A nanobody on a methionine-rich face of bacterial acetyl-CoA carboxylase

The target is a bacterial acetyl-CoA carboxylase, shown here as a short chain that may be only one domain of the enzyme, which catalyses the first committed step of fatty acid synthesis. The site poses a mixed chemical problem. Its middle is greasy, built from methionines, an isoleucine and a valine, with small serine and alanine residues between them. Its rim is charged, mostly acidic, with lysines close by. A binder has to cover the greasy part without burying a charge that has no partner, and still find something useful to do at the rim. The binder is a nanobody, a single antibody domain that reaches its target mainly through three loops, CDR1, CDR2 and CDR3.

Target sequence: MATVKASMAGTVWKIVVAEGEQVTAGQDVAILESMKMEIPIAAEEDGVVTKIIANEGDFINVDDDILEIE
Starting binder sequence: EVQLVESGGGVVQPGGSLRLSCAASGSSFIIQFAAWYRQAPGKQRELVALIIDDGRSGSADSVKGRFTISRVNAKDTVYLQMNSLRPEDTALYYCYMFLRVDKRFRPYWGQGTLVTVSS

Structure prediction before any mutation:
């Protein structure tokens, strides 16, 4: 099990994957907005999304959990 | 191993200027983005300025027009130019870099440099 974490403080603009979806390393799974710039967040490992922790519109800090994969 | 070393903090009068530097050293890496955060006593750490790998940059509304982040790609160094300093800018300033090291992205923090603005 791996956790995808925010690389930057900002607002969760979009979660682009769903629970149960297969993802590959390097695949974008979320997009944050910080200082009017879009910051893509990628999975570091292959796996299946098991839990989405952060919701669109949430303010989030660096290293906060966004979602889990297995 | 990558280390971030901040410098440039100190005591300055209101209206003065300081330039903070953050140098990354160590193994081979590529800067994906860099930022400055600050934390005043009793407050949460806040993002002050951000610069990303395509050269776009931004700063928080509280420092807009006064602070400018920049980088020198050839030297792996990021700067924060702070102008028109106010007492409320007093804080410990942290450099943050999100680096690609050996095809993985990793966050790195500096130890902080203190800026005190007082008459």
């Amino acid at each position: 099990m791996a956790t995808v974490k925010a690389s930057m403080a900002g607002t969760v603009w979009k979660i682009v994957v769903a629970e149960g979806e297969q993802v590959t390393a390097g695949q974008d799974v979320a997009i944050l907005e910080s200082m009017k710039m879009e910051i893509p967040i990628a999975a570091e490992e292959d796996g299946v999304v098991t839990k989405i922790i952060a919701n669109e519109g949430d303010f989030i800090n660096v290293d906060d959990d966004i979602l889990e994969i297995e | 191993e990558v280390q971030l070393v901040e410098s440039g903090g100190g005591v300055v009068q209101p209206g003065g200027s300081l330039r903070l530097s953050c140098a990354a050293s160590g193994s081979s890496f590529i800067i994906q983005f860099a930022a400055w955060y600050r934390q005043a006593p009793g407050k949460q750490r806040e993002l002050v300025a951000l610069i990303i790998d395509d050269g776009r940059s931004g700063s928080a509304d509280s420092v807009k027009g006064r602070f400018t982040i920049s980088r020198v790609n050839a030297k792996d160094t990021v700067y924060l130019q702070m102008n028109s300093l106010r007492p409320e800018d007093t804080a410990l300033y942290y450099c943050y870099m999100f680096l690609r090291v050996d095809k993985r992205f990793r966050p790195y923090w500096g130890q902080g440099t203190l800026v005190t603005v007082s008459s």

Both chains are numbered sequentially from their first residue, so the binder's numbers do not follow an antibody scheme. All structures and rankings here are computed by a model, not measured at the bench.

In the starting model, the binder's Phe33 (CDR1) lies against the target's Ser7 and Met8. Leu50 and Ile52 (CDR2) cover Met37, and Leu50 also meets Met8. From CDR3, Tyr96 reaches Ser7, Met8 and Val62, while Phe98 rests on Ser7. Two framework residues join in: Leu47 against Met8 and Met35, and Trp109 against Val62. This is the first parent sequence, and each trial is compared with the parent sequence of its moment.

Trial 1 is Y96S, in CDR3. Tyr96 hydrogen-bonds to the backbone of the target's Ser7 and lies against Met8 and Val62; serine keeps a hydroxyl but loses the ring. The variant ranks level with the parent sequence, which stays. Ser96 holds no lasting contact with the target. Elsewhere, the binder's Leu50 now meets Ser34 and its Arg104 hydrogen-bonds to the backbone of Glu44, which may offset the loss.

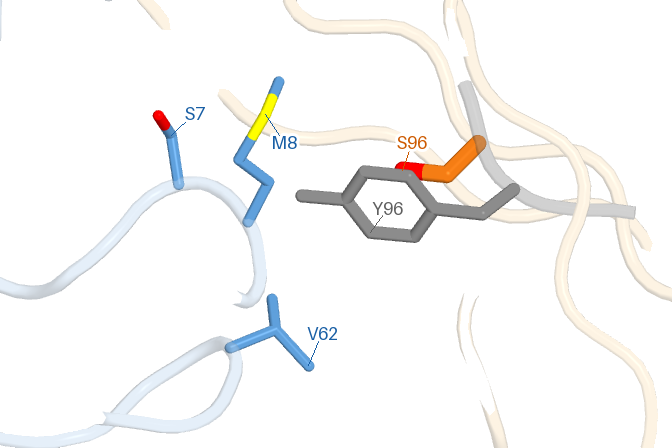
Y96S in close-up, with the target's Ser7, Met8 and Val62. Only one of the repeated predictions is pictured each time, with dashes for its possible hydrogen bonds; some don't hold up in repeat predictions, and the text doesn't count them.

Trial 2 is L50G, in CDR2. Leu50 covers the target's Met8 and Met37, and glycine has no side chain to put in its place. The variant ranks lower, and the parent sequence stays. The model gives no dependable placement for Gly50, so new contacts cannot be read; the likely cost is the greasy surface that leucine supplied.

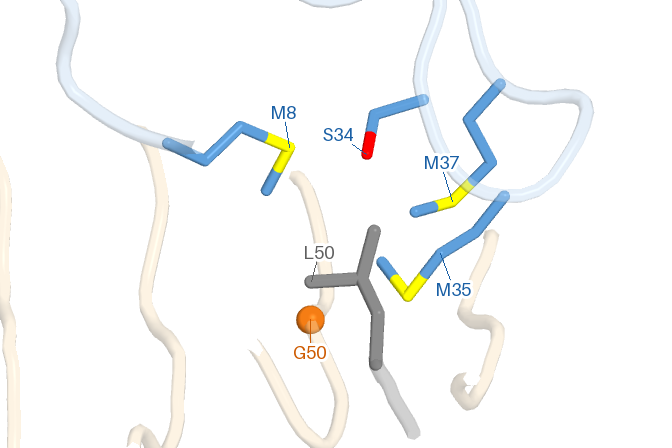
L50G in close-up, with the target's Met8, Ser34, Met35 and Met37.

Trial 3 is L50R, at the same CDR2 position and with the same contacts at stake. Arginine is long enough to reach across the site, but it carries a positive charge. This variant also ranks lower and is set aside. Its pose is again unreliable. A plausible reason is that a charge sits poorly among methionines.

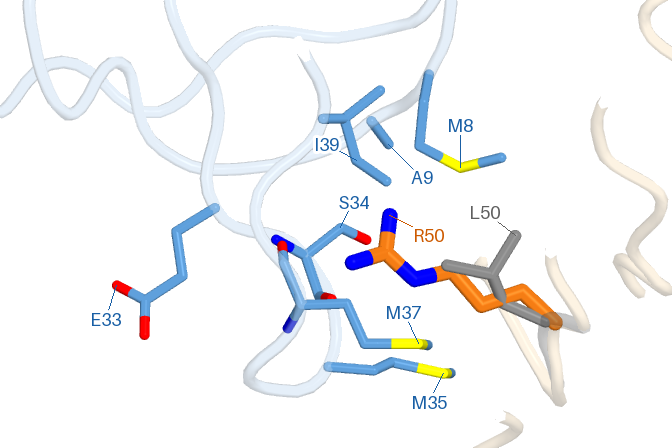
L50R in close-up, laid onto the earlier design's pose, with the target's Met8, Ala9, Glu33, Ser34, Met35, Met37 and Ile39.

Trial 4 pairs I52L in CDR2 with F98Y in CDR3. Ile52 lies against the target's Met37 and Phe98 against Ser7. Both substitutions are conservative: one reshapes a greasy side chain, the other adds a hydroxyl to a ring. The pair ranks about even with the parent sequence, which is kept. Leu52 touches Ile39 as well as Met37, and Tyr98 still rests on Ser7. Similar side chains making similar contacts fit a flat result.

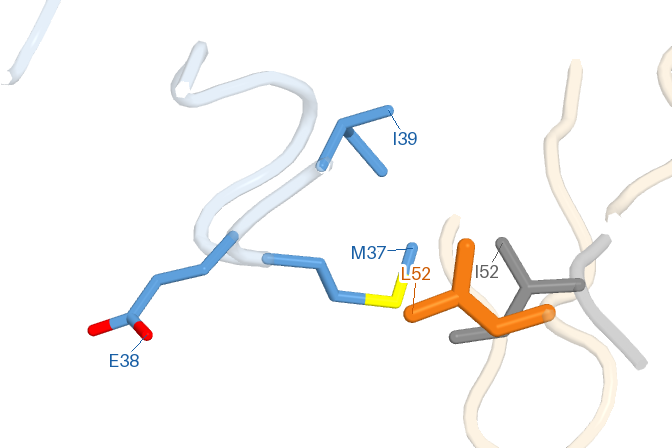
I52L in close-up, with the target's Met37, Glu38 and Ile39.

Trial 5 pairs R56K and G58I, both in CDR2. Arg56 only grazes the target's Met37, and Gly58 only grazes Met35 and Met37. Lysine keeps the positive charge at 56, while isoleucine brings greasy bulk to 58. The double variant ranks lower, and neither substitution is carried forward. No trustworthy pose emerges for either residue, so the contacts do not explain the drop or say which change causes it.

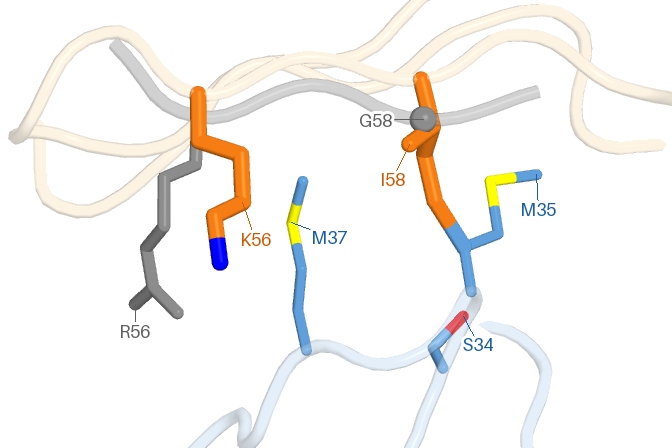
G58I and R56K in close-up, with the target's Ser34, Met35 and Met37.

Trial 6 is P107R, late in CDR3. Pro107 makes only a marginal contact with the target's Asp63; arginine offers length, a positive charge and several hydrogen-bonding groups. The variant ranks higher and becomes the parent sequence. In the model, Arg107 forms a salt bridge with Asp63 and hydrogen-bonds to the backbone of Lys5 and Ala6. Opposite charges meeting at the acidic rim probably account for much of the predicted gain.

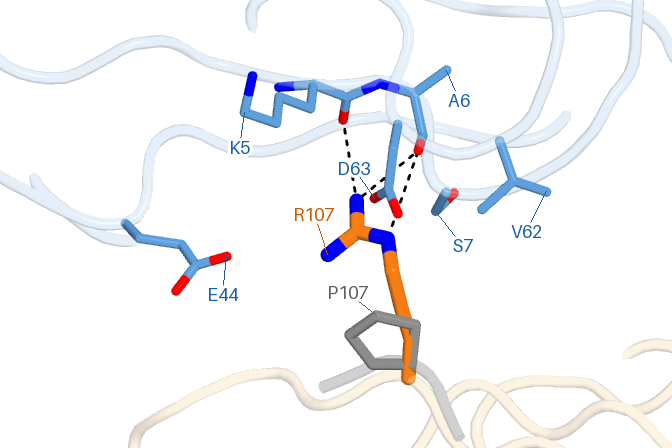
P107R in close-up, with the target's Lys5, Ala6, Ser7, Glu44, Val62 and Asp63.

Trial 7 returns to F98Y, now alone and beside Arg107. Phe98 still lies against the target's Ser7. The result is no real change in rank, and phenylalanine stays in the parent sequence. Tyr98 keeps the Ser7 contact and adds no other, so the extra hydroxyl appears to find no partner in this setting.

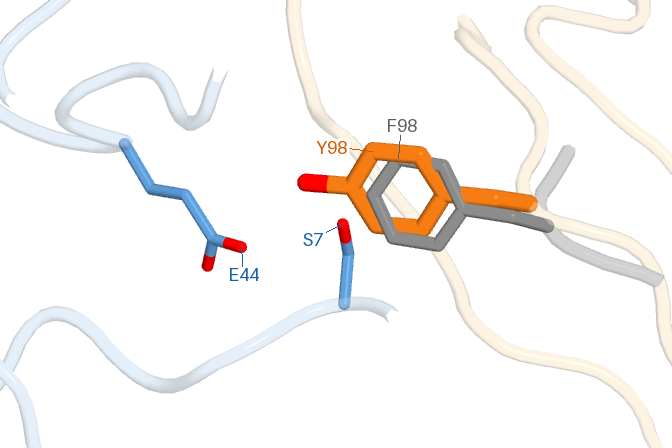
F98Y in close-up, with the target's Ser7 and Glu44.

Trial 8 pairs F33W in CDR1 with S57K in CDR2. Phe33 now covers the target's Ser7, Met8 and Ile39, while Ser57 barely reaches Met37. One substitution enlarges an aromatic ring, and the other adds a long charged chain. Together they rank far lower, and the parent sequence is unchanged. Neither new residue is placed with confidence. Tryptophan may be too large for the space phenylalanine fills, but the pairing leaves the blame unassigned.

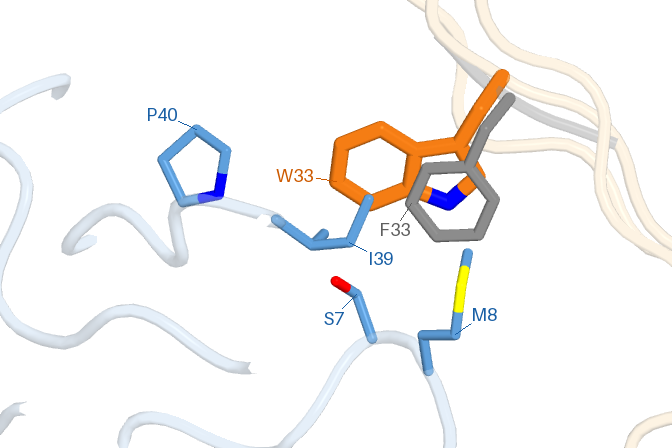
F33W in close-up, with the target's Ser7, Met8, Ile39 and Pro40.

Trial 9 is I52L by itself. Ile52, in CDR2, lies against the target's Met37, as before. The variant ranks on a par with the parent sequence, and isoleucine is retained. Leu52 again meets both Met37 and Ile39. The two side chains are equal in size and similarly greasy, which probably makes them interchangeable here.

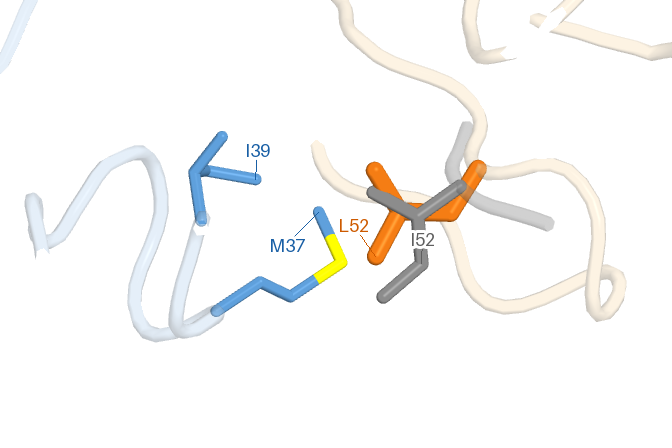
I52L in close-up, with the target's Met37 and Ile39.

Trial 10 pairs F33Y in CDR1 with G58R in CDR2. Phe33 covers the target's Ser7, Met8 and Ile39; Gly58 lightly touches Met35 and Met37. Tyrosine adds only a hydroxyl, whereas arginine adds length and charge. The pair ranks lower and is not kept. Neither residue has a pose firm enough to interpret. Charge brought near the methionines is one possible cause, though the tyrosine cannot be cleared.

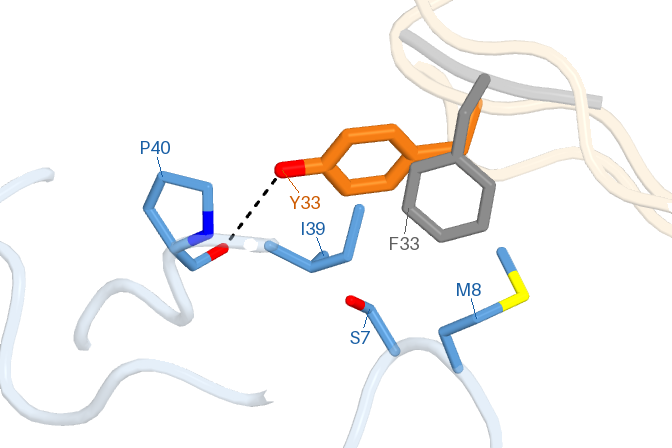
F33Y in close-up, with the target's Ser7, Met8, Ile39 and Pro40.

Trial 11 pairs R56K in CDR2 with Y96A in CDR3. Arg56 brushes the target's Met37, while Tyr96 hydrogen-bonds to the backbone of Ser7 and lies against Met8 and Val62. Alanine can offer neither a ring nor a side-chain hydrogen bond. This double variant ranks lower, so both original residues remain. The model is unsure of both replacements. Losing the tyrosine's contacts may contribute, but Y96S lost them without a drop in rank, so the cause stays open.

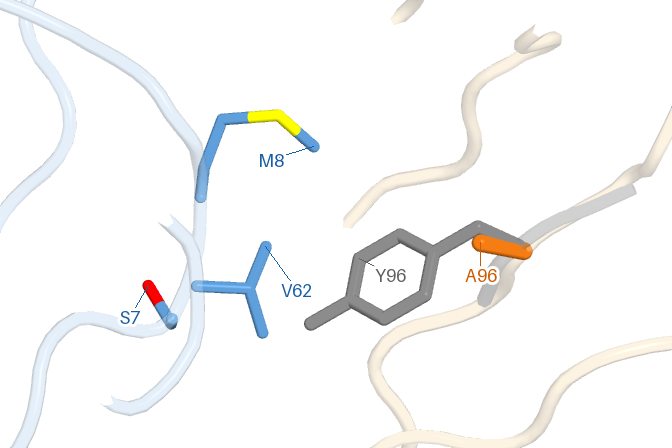
Y96A in close-up, laid onto the earlier design's pose, with the target's Ser7, Met8 and Val62.

Trial 12 pairs L50F and G58S, both in CDR2. Leu50 covers the target's Met8, Ser34 and Met37, and Gly58 grazes Met35 and Met37. Phenylalanine keeps position 50 greasy but makes it bulkier; serine is a small addition at 58. The pair ranks far lower, and the parent sequence stands. No clear pose is found for either residue. Excess size at 50 is a reasonable suspect, not a demonstrated one.

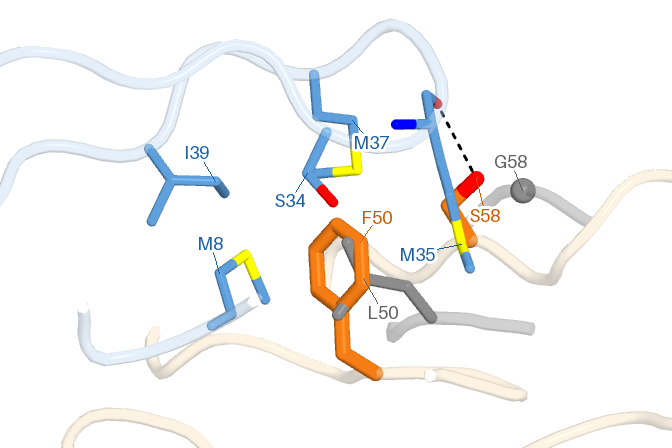
L50F and G58S in close-up, with the target's Met8, Ser34, Met35, Met37 and Ile39.

Trial 13 puts histidine at two positions, F33H in CDR1 and Y96H in CDR3. Phe33 covers the target's Ser7, Met8 and Ile39; Tyr96 hydrogen-bonds to the backbone of Ser7 and lies against Met8 and Val62. Histidine is a smaller, more polar ring than either. The pair ranks higher, and both histidines enter the parent sequence. His33 hydrogen-bonds to Ser7 and still touches Met8, while His96 keeps only Val62. Around them, the binder's Tyr37 gains Val62, Ile52 gains Ile39, and Leu47 trades Met8 for Ala9. A smaller ring that can also hydrogen-bond probably suits position 33, but the two histidines are never separated.

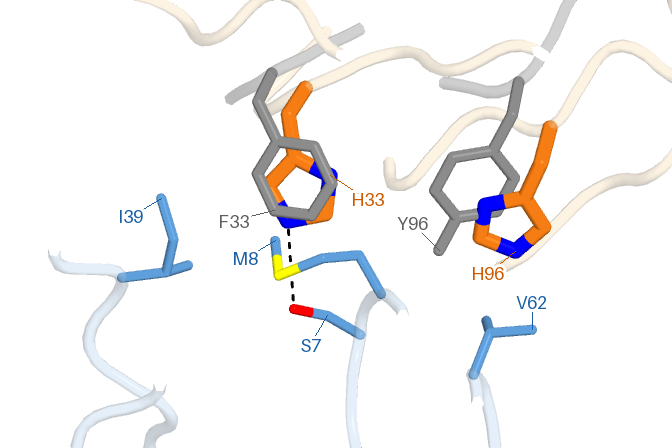
F33H and Y96H in close-up, with the target's Ser7, Met8, Ile39 and Val62.

Trial 14 pairs H96E and R107I, both in CDR3. His96 lies against the target's Val62. Arg107 now pairs with both Glu44 and Asp63, hydrogen-bonds to the backbone of Lys5 and Ala6, and lies along Lys5. The variant ranks lower, and the parent sequence is retained. Glu96 only skims Ser7 and Val62, while Ile107 rests on Ser7 and Val62. Isoleucine cannot replace the lost salt bridges, a likely part of the cost, with the share due to glutamate unknown.

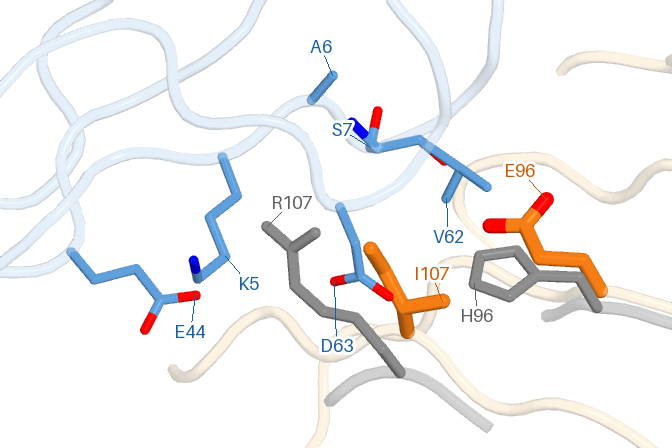
R107I and H96E in close-up, with the target's Lys5, Ala6, Ser7, Glu44, Val62 and Asp63.

Trial 15 pairs R56L in CDR2 with F98E in CDR3. Arg56 lies against the target's Met37, and Phe98 against Ser7. Leucine gives up a charge, while glutamate exchanges an aromatic ring for a negative one. The pair ranks far lower, and neither substitution is adopted. Leu56 and Glu98 each keep only a faint version of the old contact, and the binder's His33 and Leu50 lose some of theirs. Replacing a greasy ring with a charge is the likelier fault, though the trial does not isolate it.

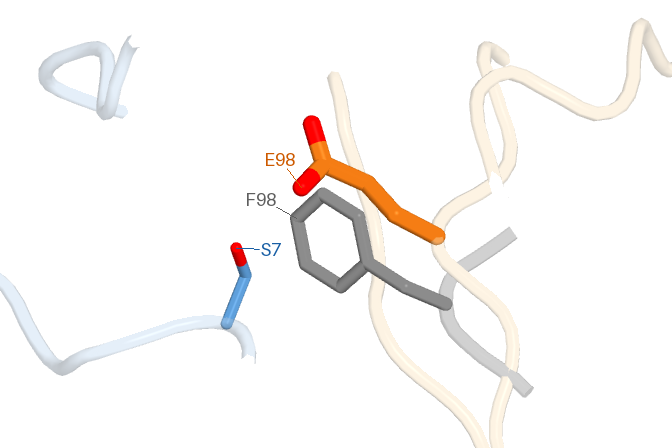
F98E in close-up, with the target's Ser7.

Trial 16 is R107T, a single CDR3 substitution. Arg107 holds its salt bridges to the target's Glu44 and Asp63 and its hydrogen bonds to the backbone of Lys5 and Ala6. Threonine is short and uncharged but can still hydrogen-bond. The variant ranks lower, and arginine stays. Thr107 keeps a hydrogen bond to Asp63 and nothing more, while the binder's Tyr37 and Leu47 lose Val62 and Ala9. With nothing else altered, the drop can be laid to this position, probably to the missing charge and reach.

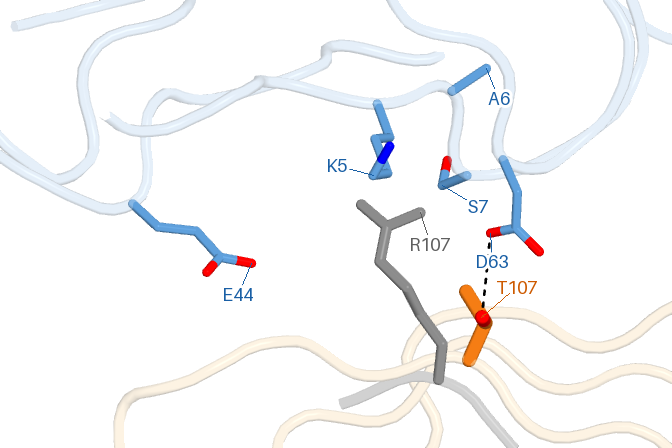
R107T in close-up, with the target's Lys5, Ala6, Ser7, Glu44 and Asp63.

Trial 17 pairs F98Y with F105P, both in CDR3. Phe98 lies against the target's Ser7, and Phe105 against Glu44. Tyrosine adds a hydroxyl, and proline swaps a large ring for a small, rigid side chain. The pair ranks far higher and becomes the parent sequence. Tyr98 keeps Ser7 and now hydrogen-bonds to the backbone of Ala42; Pro105 touches Ala42, Ala43 and Glu44. The compact proline may suit these small alanines. F98Y alone changed nothing in an earlier parent sequence, so proline, the pairing or the newer surroundings could matter, and the trial cannot say which.

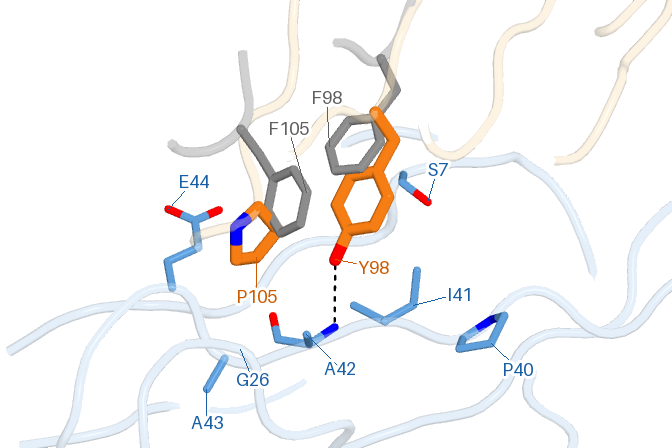
F105P and F98Y in close-up, with the target's Ser7, Gly26, Pro40, Ile41, Ala42, Ala43 and Glu44.

The best design overall is this last parent sequence, which carries F33H, Y96H, F98Y, F105P and P107R and ranks far higher than the starting binder.

Final binder sequence: EVQLVESGGGVVQPGGSLRLSCAASGSSFIIQHAAWYRQAPGKQRELVALIIDDGRSGSADSVKGRFTISRVNAKDTVYLQMNSLRPEDTALYYCHMYLRVDKRPRRYWGQGTLVTVSS

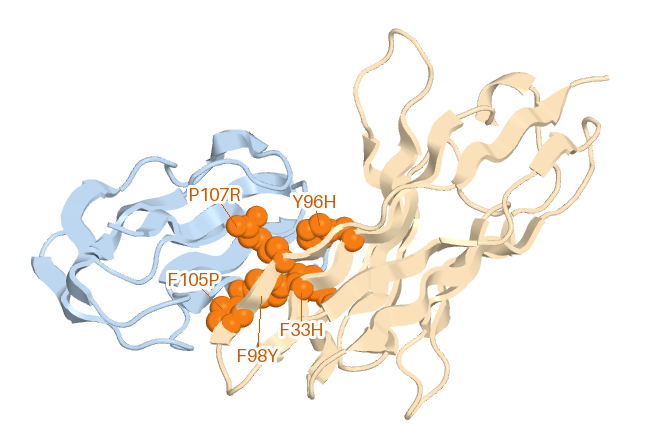
The whole final complex, with the target in pale blue, the binder in pale orange, and side chains that differ from the start as orange spheres.

What this target wants, as far as the predictions go, is a greasy centre and a positive charge at the acidic edge. Leucine at binder position 50 is favored over the Met8 and Met37 surface: glycine and arginine each rank lower alone, and phenylalanine does so in company. Position 52 needs a greasy side chain, and isoleucine and leucine serve equally well. Arginine at 107 has the clearest support, since it ranks higher than proline and threonine in single substitutions; its modelled partners are Glu44 and Asp63.

Other lessons carry more doubt. Histidine at 33 is favored alongside histidine at 96, whereas the larger tryptophan and tyrosine at 33 rank lower in mixed pairs. Position 96 tolerates serine, so its side chain may matter less than its contacts suggest. An aromatic ring suits 98, and glutamate there is best avoided. Proline at 105 is promising, but only as tested with Tyr98. Changes at 56 and 58 never help, yet always come with a partner, so keeping arginine and glycine there is the cautious choice. Above all, the predictions advise against placing charge over the methionines and against giving up the arginine that faces the acidic rim.